The starting design is a 115-residue nanobody that sits against a mostly helical surface of dihydroneopterin aldolase from Campylobacter, using mainly its CDR2 loop. All structures and effects on binding described here are computed rather than measured, and they may be mistaken.

The target sequence: MQEFKLKIKDLEFETIIGILDFEREKKQRIVLNAEFLYEFSEEILDYRLLREFLLQAFDKNFDTLENALVYFQEHIPKNFKNITYFHIELSKTQIFKDCLVSVSLEYKR

The starting nanobody: QLQLVESGGGLVQAGGSMRLSCAASRNIAGFQVGWHRQAPGKQRELVAKILLDVINYADSVKGRFTISRDNTKNTVYLQMNSLKVEDTAVYYCAAYDFEDARLYWGQGTQVTVSS

Computed backbone of the complex, before any changes:
């Protein structure tokens, strides 16, 4: 079995996310960092499709970073069957002046 | 090359229902597909889009419209319920092919909602 690692580094986008009043009213910048292990097979892991799948999910305006990560835990394996592992980290870059806040999730098949 | 052909439009009374279909000339399972609409004098706006199992709707149609697809028929649907006069527009099917990096449009189908 041949496994490869795909990394998506510093994917930036804006979305409604968070439970604070201003977070529900104004989009904020999120940075996504991910790595995926996948089995090499006749079916290629298309990173363009994967990237857009991740981005389009945030049009749901998740309530929390955790909710977004749980959504990915459920939906990525359903849509990308050759992925055997992933780690996704979501960072709020604008909530504090002096630090970034990040939450991450690890999935193993 | 991908061709998209919409059908199912027409005249319907307010409060009624209508189903639009978009037939693709080949497999679109990995495409981002959606419905857009353009009312007279207005800009084209997104109504609904689907990529794999991720579905998004414009706020104005949430709860009334449902996008779906049948990959065995290469067809995308828009079920429109509780139609309002303001839903009157030409509805366009669109599909984005990540391999070609090309956006394809259908010719549009007129939906007219009468009071």
């Amino acid at each position: 079995m041949q496994e490869f690692k795909l990394k998506i580094k510093d994917l930036e986008f804006e979305t409604i996310i968070g439970i604070l009043d201003f977070e529900r009213e104004k989009k904020q910048r999120i940075v996504l960092n991910a790595e995926f292990l996948y089995e090499f097979s006749e079916e290629i892991l298309d990173y363009r499709l994967l990237r857009e799948f991740l981005l389009q999910a945030f049009d749901k305006n998740f309530d929390t970073l955790e909710n977004a990560l749980v959504y990915f835990q459920e939906h990525i394996p359903k849509n990308f069957k050759n992925i055997t592992y992933f780690h996704i980290e979501l960072s709020k870059t604008q909530i504090f002046k002096d630090c970034l806040v990040s939450v991450s999730l690890e999935y193993k098949r | 090359q991908l061709q998209l052909v919409e059908s199912g439009g027409g005249l319907v009374q307010a409060g009624g229902s209508m189903r639009l279909s978009c037939a693709a000339s080949r497999n679109i399972a990995g495409f981002q597909v959606g419905w857009h609409r353009q009312a007279p004098g207005k800009q084209r706006e997104l109504v609904a889009k689907i990529l794999l199992d991720v579905i998004n709707y414009a706020d104005s149609v949430k709860g009334r419209f449902t996008i779906s697809r049948d990959n065995t028929k290469n067809t995308v649907y828009l079920q429109m319920n509780s139609l309002k006069v303001e839903d009157t527009a030409v509805y366009y099917c669109a599909a984005y092919d990540f391999e070609d990096a090309r956006l394809y449009w259908g010719q549009g189908t007129q939906v007219t909602v009468s009071s």

Residues are numbered sequentially along each chain, with no antibody numbering scheme. In CDR2, the binder's L51 rests against target L49, E52 and F53, its L52 against target L49, F53, N79 and F80, and its V54 against target F53, Q56 and Y71. From CDR3, F98 lies on target R48, L49 and E52 and makes a backbone hydrogen bond to R48.

Polar contacts accompany this packing. The target's Q56 forms hydrogen bonds with the binder's Q32 in CDR1, with N56 and with the backbone of V54. Binder K49 leans on the same glutamine and forms a salt bridge with target D59, while binder D53 hydrogen-bonds to target H75 and N79. This design is the first running best, and each mutant is made from, and compared with, the running best of the moment.

The predicted change in binding for L52I is a large decrease. Leucine fits against target L49, F53, N79 and F80, whereas the mutant cannot be placed on the target with confidence. Isoleucine has the same size but branches closer to the backbone, which suggests that shape matters here as well as hydrophobicity.

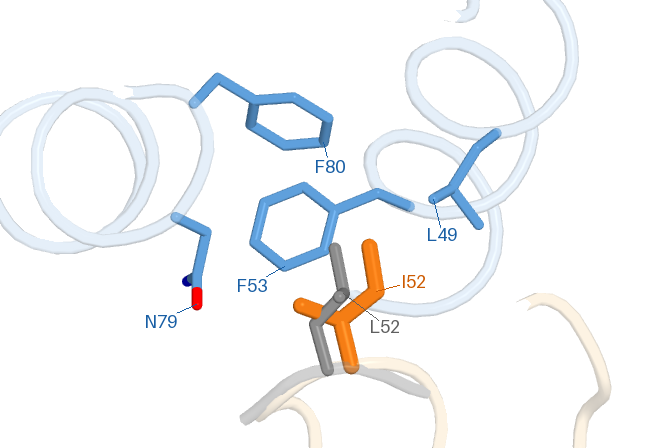
L52I beside target L49, F53, N79 and F80, with the old side chain gray, the new one orange and the target's residues blue. Throughout, dashed lines are the polar contacts of just the one model drawn; the text goes by what most predictions agree on, which may be fewer bonds.

For the L51F/N56D mutant, binding is expected to deteriorate sharply. No reliable pose emerges. A rigid ring may be too bulky where L51 meets target L49, E52 and F53, and aspartate brings a negative charge to a position that touches target D59. Either could be responsible.

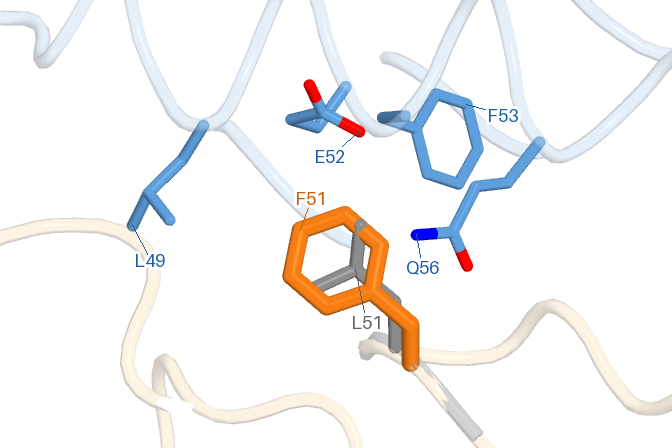
L51F with target L49, E52, F53 and Q56.

If you make D53M/I55Q in this binder, predicted binding goes far down. Methionine cannot reproduce the hydrogen bonds from D53 to target H75 and N79, and the mutant's placement is uncertain. Binder I55 only grazes target K60, so the lost aspartate is the likelier cause, although the pair does not establish that.

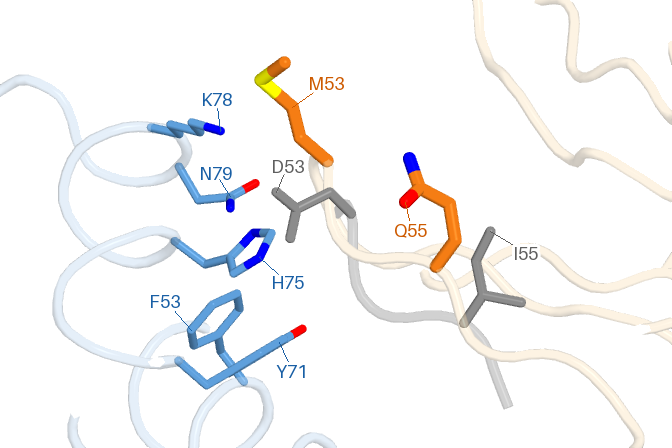
D53M/I55Q with target F53, Y71, H75, K78 and N79.

The computed effect of Q32N/I55E is an increase in binding. The shorter amide of N32 keeps the hydrogen bond to target Q56, and E55, like the isoleucine before it, only brushes target K60. The backbone hydrogen bond from binder V54 to target Q56 disappears. A negative charge near the lysine might help, but the contacts do not explain the gain or assign it to either mutation. Both are carried forward in the new running best.

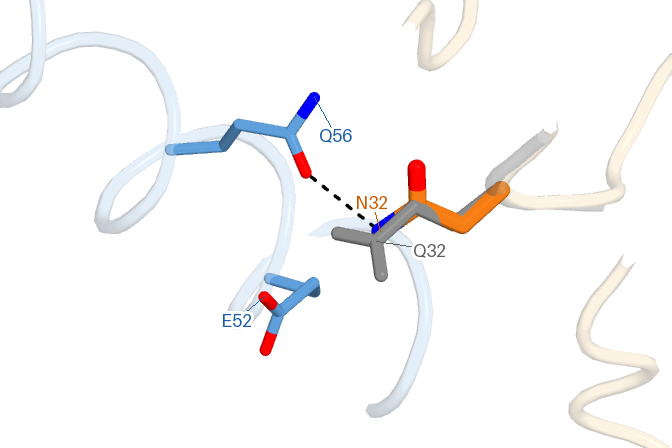
Q32N with target E52 and Q56.

For K49N, modelled binding deteriorates greatly. The binder's lysine lies along target Q56 and pairs its positive charge with target D59. Asparagine is neutral and much shorter, so it probably does neither job, and the mutant finds no dependable position on the target.

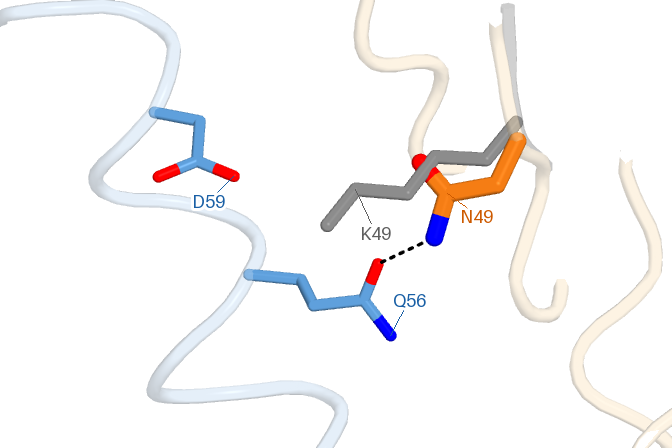
K49N with target Q56 and D59.

Make N32L/N56T, and predicted binding goes down. Both binder asparagines hydrogen-bond to target Q56, and both bonds are lost: L32 makes only glancing contact with the glutamine, while T56 retains just the packing against target D59. A glutamine amide can both donate and accept hydrogen bonds, and depriving it of partners plausibly accounts for the decline. The share due to each mutation is unknown.

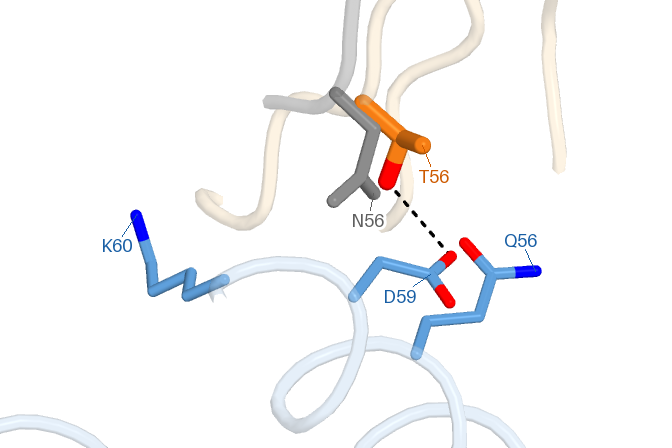
N56T with target Q56, D59 and K60.

The prediction for N32S/K49Y is a large decrease in binding. No trustworthy pose is found. Serine may be too short to reach target Q56 as N32 does, and tyrosine has no positive charge to offer target D59. The result agrees with K49N in pointing to the lysine, though here a second mutation clouds the comparison.

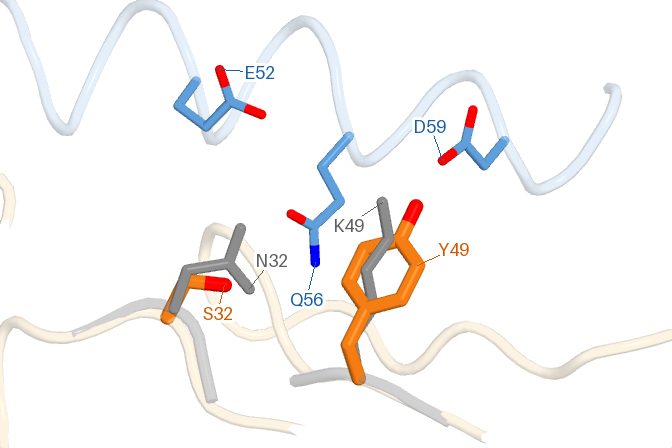
N32S/K49Y laid onto the earlier design's pose, with target E52, Q56 and D59.

For the N32E/I50S mutant, binding is predicted to weaken. E32 still hydrogen-bonds to target Q56, but it places a negative charge close to target E52. Binder I50 has a marginal contact with target Q56, and S50 has no lasting contact at all. Two interactions elsewhere also go, the salt bridge from binder K49 to target D59 and the hydrogen bond from binder N56 to target Q56. Charge repulsion, or weaker support for CDR2 from the small serine, could be shifting the loop.

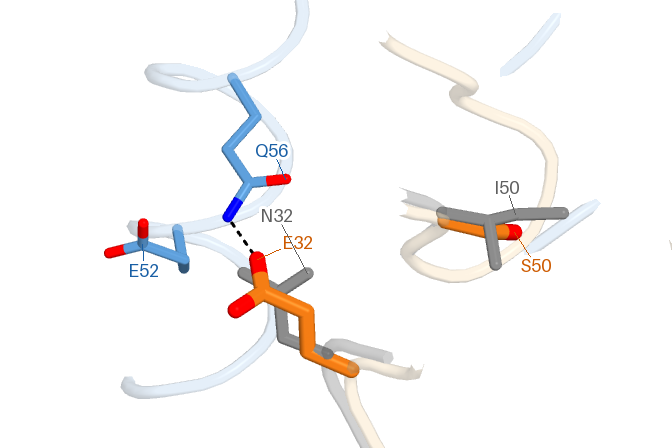
N32E/I50S with target E52 and Q56.

If you make F98A, computed binding goes down. Phenylalanine covers target R48, L49 and E52, whereas alanine scarcely reaches E52. The backbone hydrogen bond to target R48 is lost too, even though alanine has the same backbone atoms. The ring therefore seems both to provide packing and to hold this part of CDR3 in place.

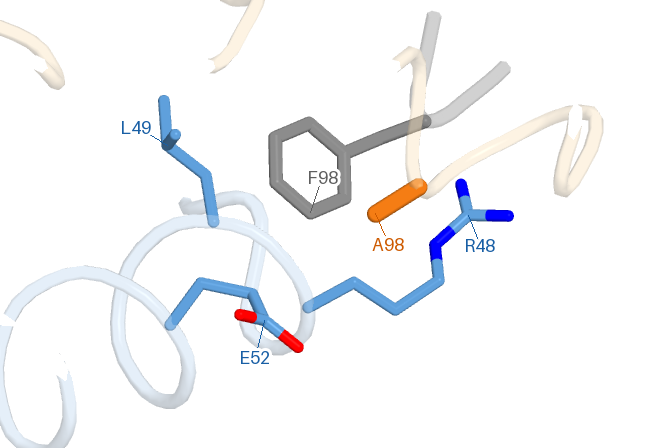
F98A with target R48, L49 and E52.

The predicted change for L52I, now on the Q32N/I55E background, is a decrease in binding. This time there is a pose to inspect, and I52 touches the same target residues as leucine: L49, F53, N79 and F80. The differences lie elsewhere. Binder L51 loses target F53, and binder F98 loses its packing and hydrogen bond with target R48, while binder D53 gains a salt bridge to target K78. The altered branching appears to disturb neighboring contacts by more than the new bridge repays.

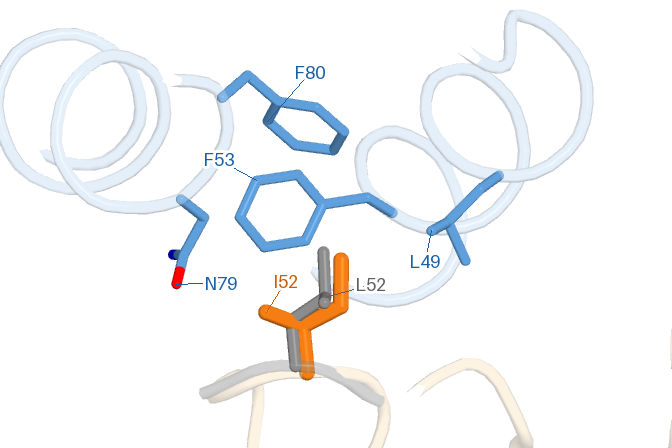
L52I with target L49, F53, N79 and F80.

For I50Y/F98W, expected binding deteriorates severely. Both mutations add bulk, and the complex can no longer be modelled with confidence. Tryptophan may not fit where F98 lies on target R48, L49 and E52, or tyrosine may distort CDR2 from a position that hardly contacts the target.

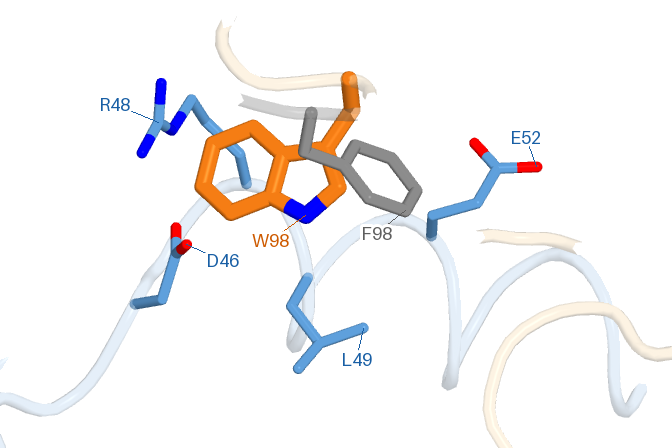
F98W overlaid on the earlier design's pose, with target D46, R48, L49 and E52.

Put K49N/L51Y into this binder, and predicted binding drops steeply. The mutant has no convincing pose. It gives up the lysine that pairs with target D59 and puts a large ring where L51 now contacts target L49, E52, F53 and Q56. Since K49N alone already produces a large predicted loss, this says little about the tyrosine.

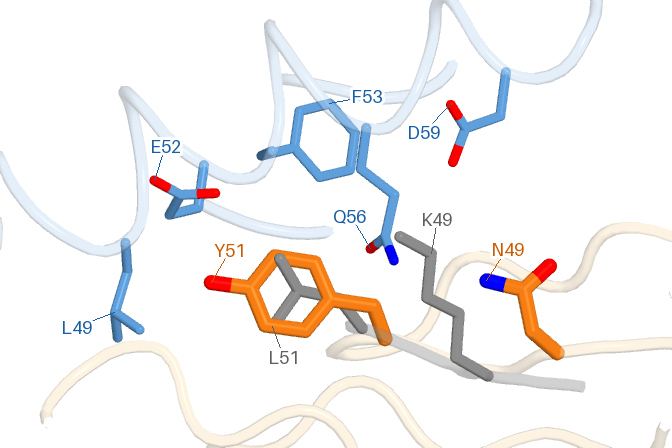
K49N/L51Y with target L49, E52, F53, Q56 and D59.

The modelled effect of I50V/F98L is a large decrease in binding. These substitutions look conservative, yet they leave the binder's placement unresolved. Leucine lacks the flat face that F98 presents to target R48, L49 and E52. However, F98A removes more of that side chain at a smaller cost, so trimming binder I50 may also matter, despite its faint contact with target Q56.

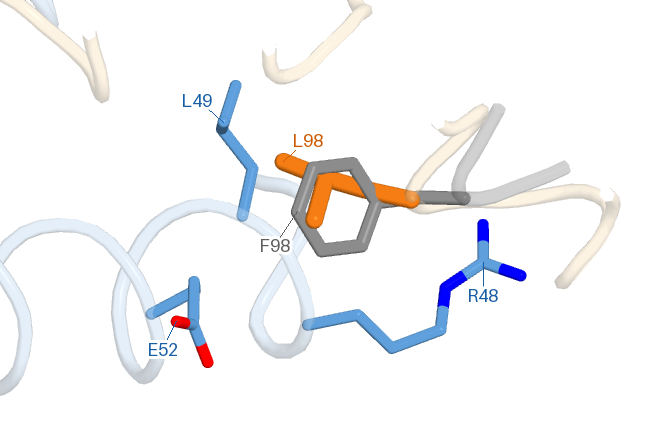
F98L laid onto the earlier design's pose, with target R48, L49 and E52.

For the L51R/E99L mutant, binding is predicted to deteriorate markedly. No reliable complex is obtained. Arginine brings a charge to the site where L51 meets the nonpolar target L49 and F53, although target E52 is also nearby. Binder E99, in CDR3, sits close to the like-charged target D46 but forms a salt bridge with target R48, so leucine removes an attraction along with a possible repulsion. The two mutations cannot be judged separately.

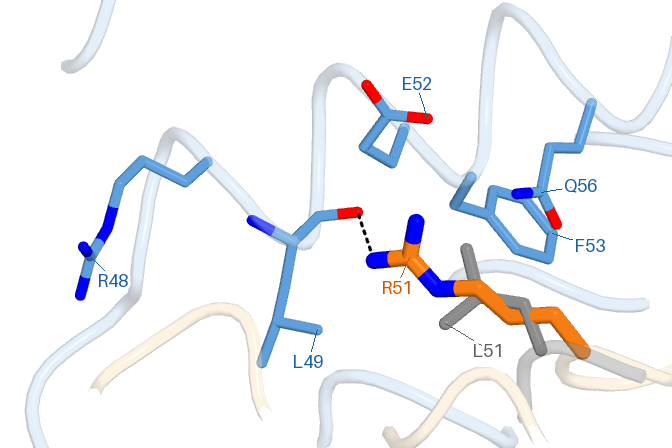
L51R with target R48, L49, E52, F53 and Q56.

If you make L52T, expected binding falls a long way. Threonine is smaller and more polar than leucine and would probably cover target L49, F53 and F80 poorly, though the pose is too uncertain to show this. It also branches next to the backbone, as isoleucine does, so both replacements suggest a preference for leucine's shape.

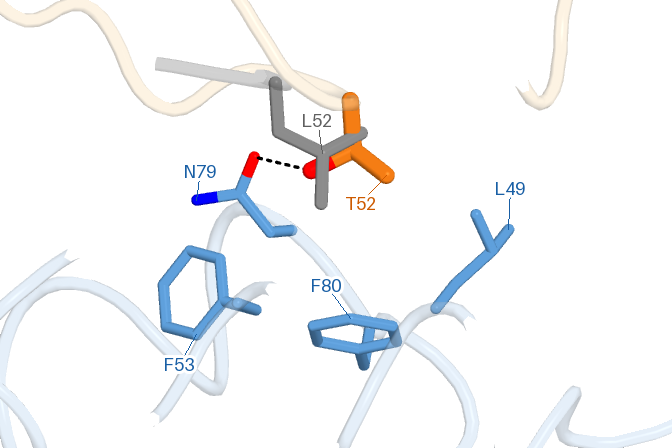
L52T with target L49, F53, N79 and F80.

The computed change for V54Y is a large decrease in binding. Tyrosine keeps valine's contacts with target F53 and Q56, loses Y71, reaches A57 and K60, and hydrogen-bonds to the backbone of Q56. Binder D53 also gains packing and a backbone hydrogen bond with target N79. Against that, binder K49 no longer rests on target Q56, binder N56 loses its hydrogen bond to that residue, and binder F98 stops packing against target R48. The ring seems to make room for itself at the expense of the surrounding interface, so new local contacts need not mean a better design.

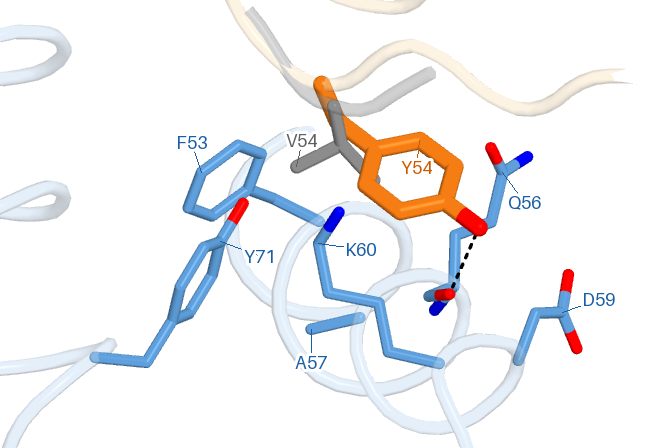
V54Y with target F53, Q56, A57, D59, K60 and Y71.

For V54L, predicted binding improves greatly. Leucine keeps valine's contacts with target F53, Q56 and Y71 and extends to A57 and K60. Tyrosine reaches those last two residues as well, but leucine does so without giving up Y71 or contacts elsewhere. The likely explanation is a space that valine underfills and tyrosine overfills. V54L joins Q32N/I55E in the running best.

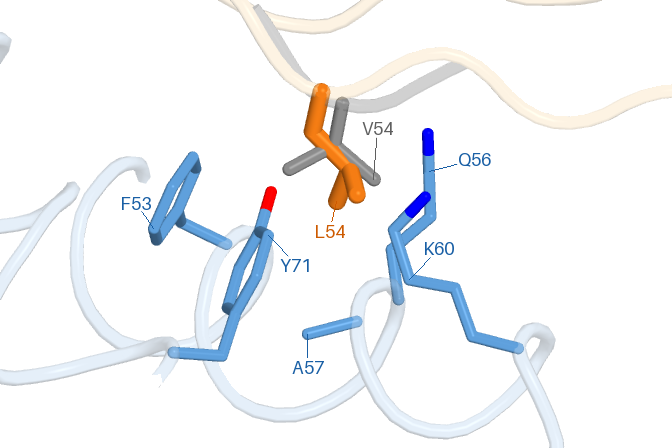
V54L with target F53, Q56, A57, K60 and Y71.

Make L52R/L54D, and modelled binding goes far down. The mutant cannot be positioned with any assurance. Both binder leucines touch target F53, with L52 also against target L49 and F80 and L54 against target A57 and Y71. Burying charged groups on these largely nonpolar surfaces would mean stripping away their water, which is the probable cost, though neither mutation is tested alone.

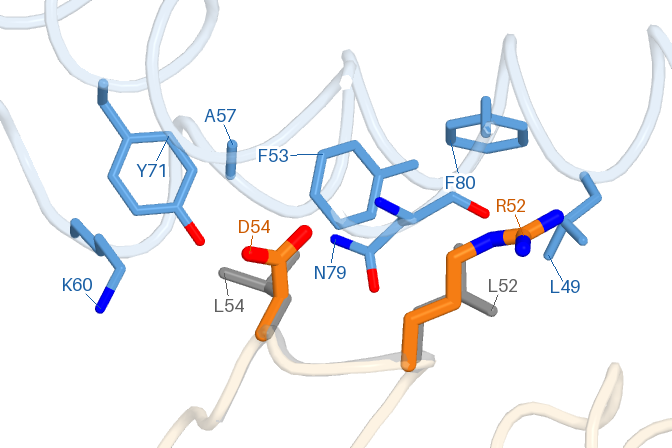
L52R/L54D overlaid on the earlier design's pose, with target L49, F53, A57, K60, Y71, N79 and F80.

The overall best design is Q32N/I55E/V54L. It is predicted to bind far better than the starting nanobody, and its interface is modelled with confidence.

Its sequence: QLQLVESGGGLVQAGGSMRLSCAASRNIAGFNVGWHRQAPGKQRELVAKILLDLENYADSVKGRFTISRDNTKNTVYLQMNSLKVEDTAVYYCAAYDFEDARLYWGQGTQVTVSS

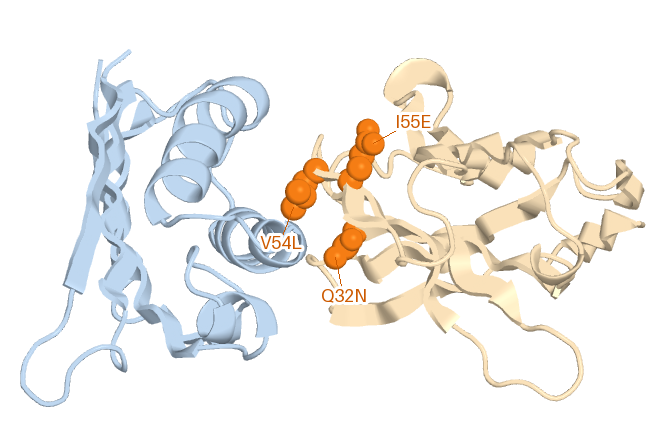
The whole final complex, with the target pale blue, the binder pale orange and the side chains changed by Q32N/I55E/V54L as orange spheres.

The predictions favor a binder that gathers three leucines, at positions 51, 52 and 54, around the target's F53. The evidence is clearest at binder position 54, where leucine does much better than valine and tyrosine much worse, and at 52, where even isoleucine falls short. The case for L51 is less direct, because it is only replaced alongside other mutations. Next to this patch, they favor phenylalanine at binder position 98, lying across target R48, L49 and E52.

Around that core, the predictions favor matched polar partners, most clearly lysine at binder position 49 for target D59. Paired mutations give weaker support to neutral amides at binder positions 32 and 56 near target Q56, aspartate at 53 for target H75 and N79, glutamate at 99 for target R48, and keeping isoleucine at 50. Glutamate at 55 belongs to the best design, but its own contribution is unknown.

The changes to avoid, by these predictions, are charged or small polar residues in place of the core leucines, aromatic bulk in CDR2, extra negative charge next to target E52 or D59, and any substitution that gains local contacts by loosening those around target Q56 and R48.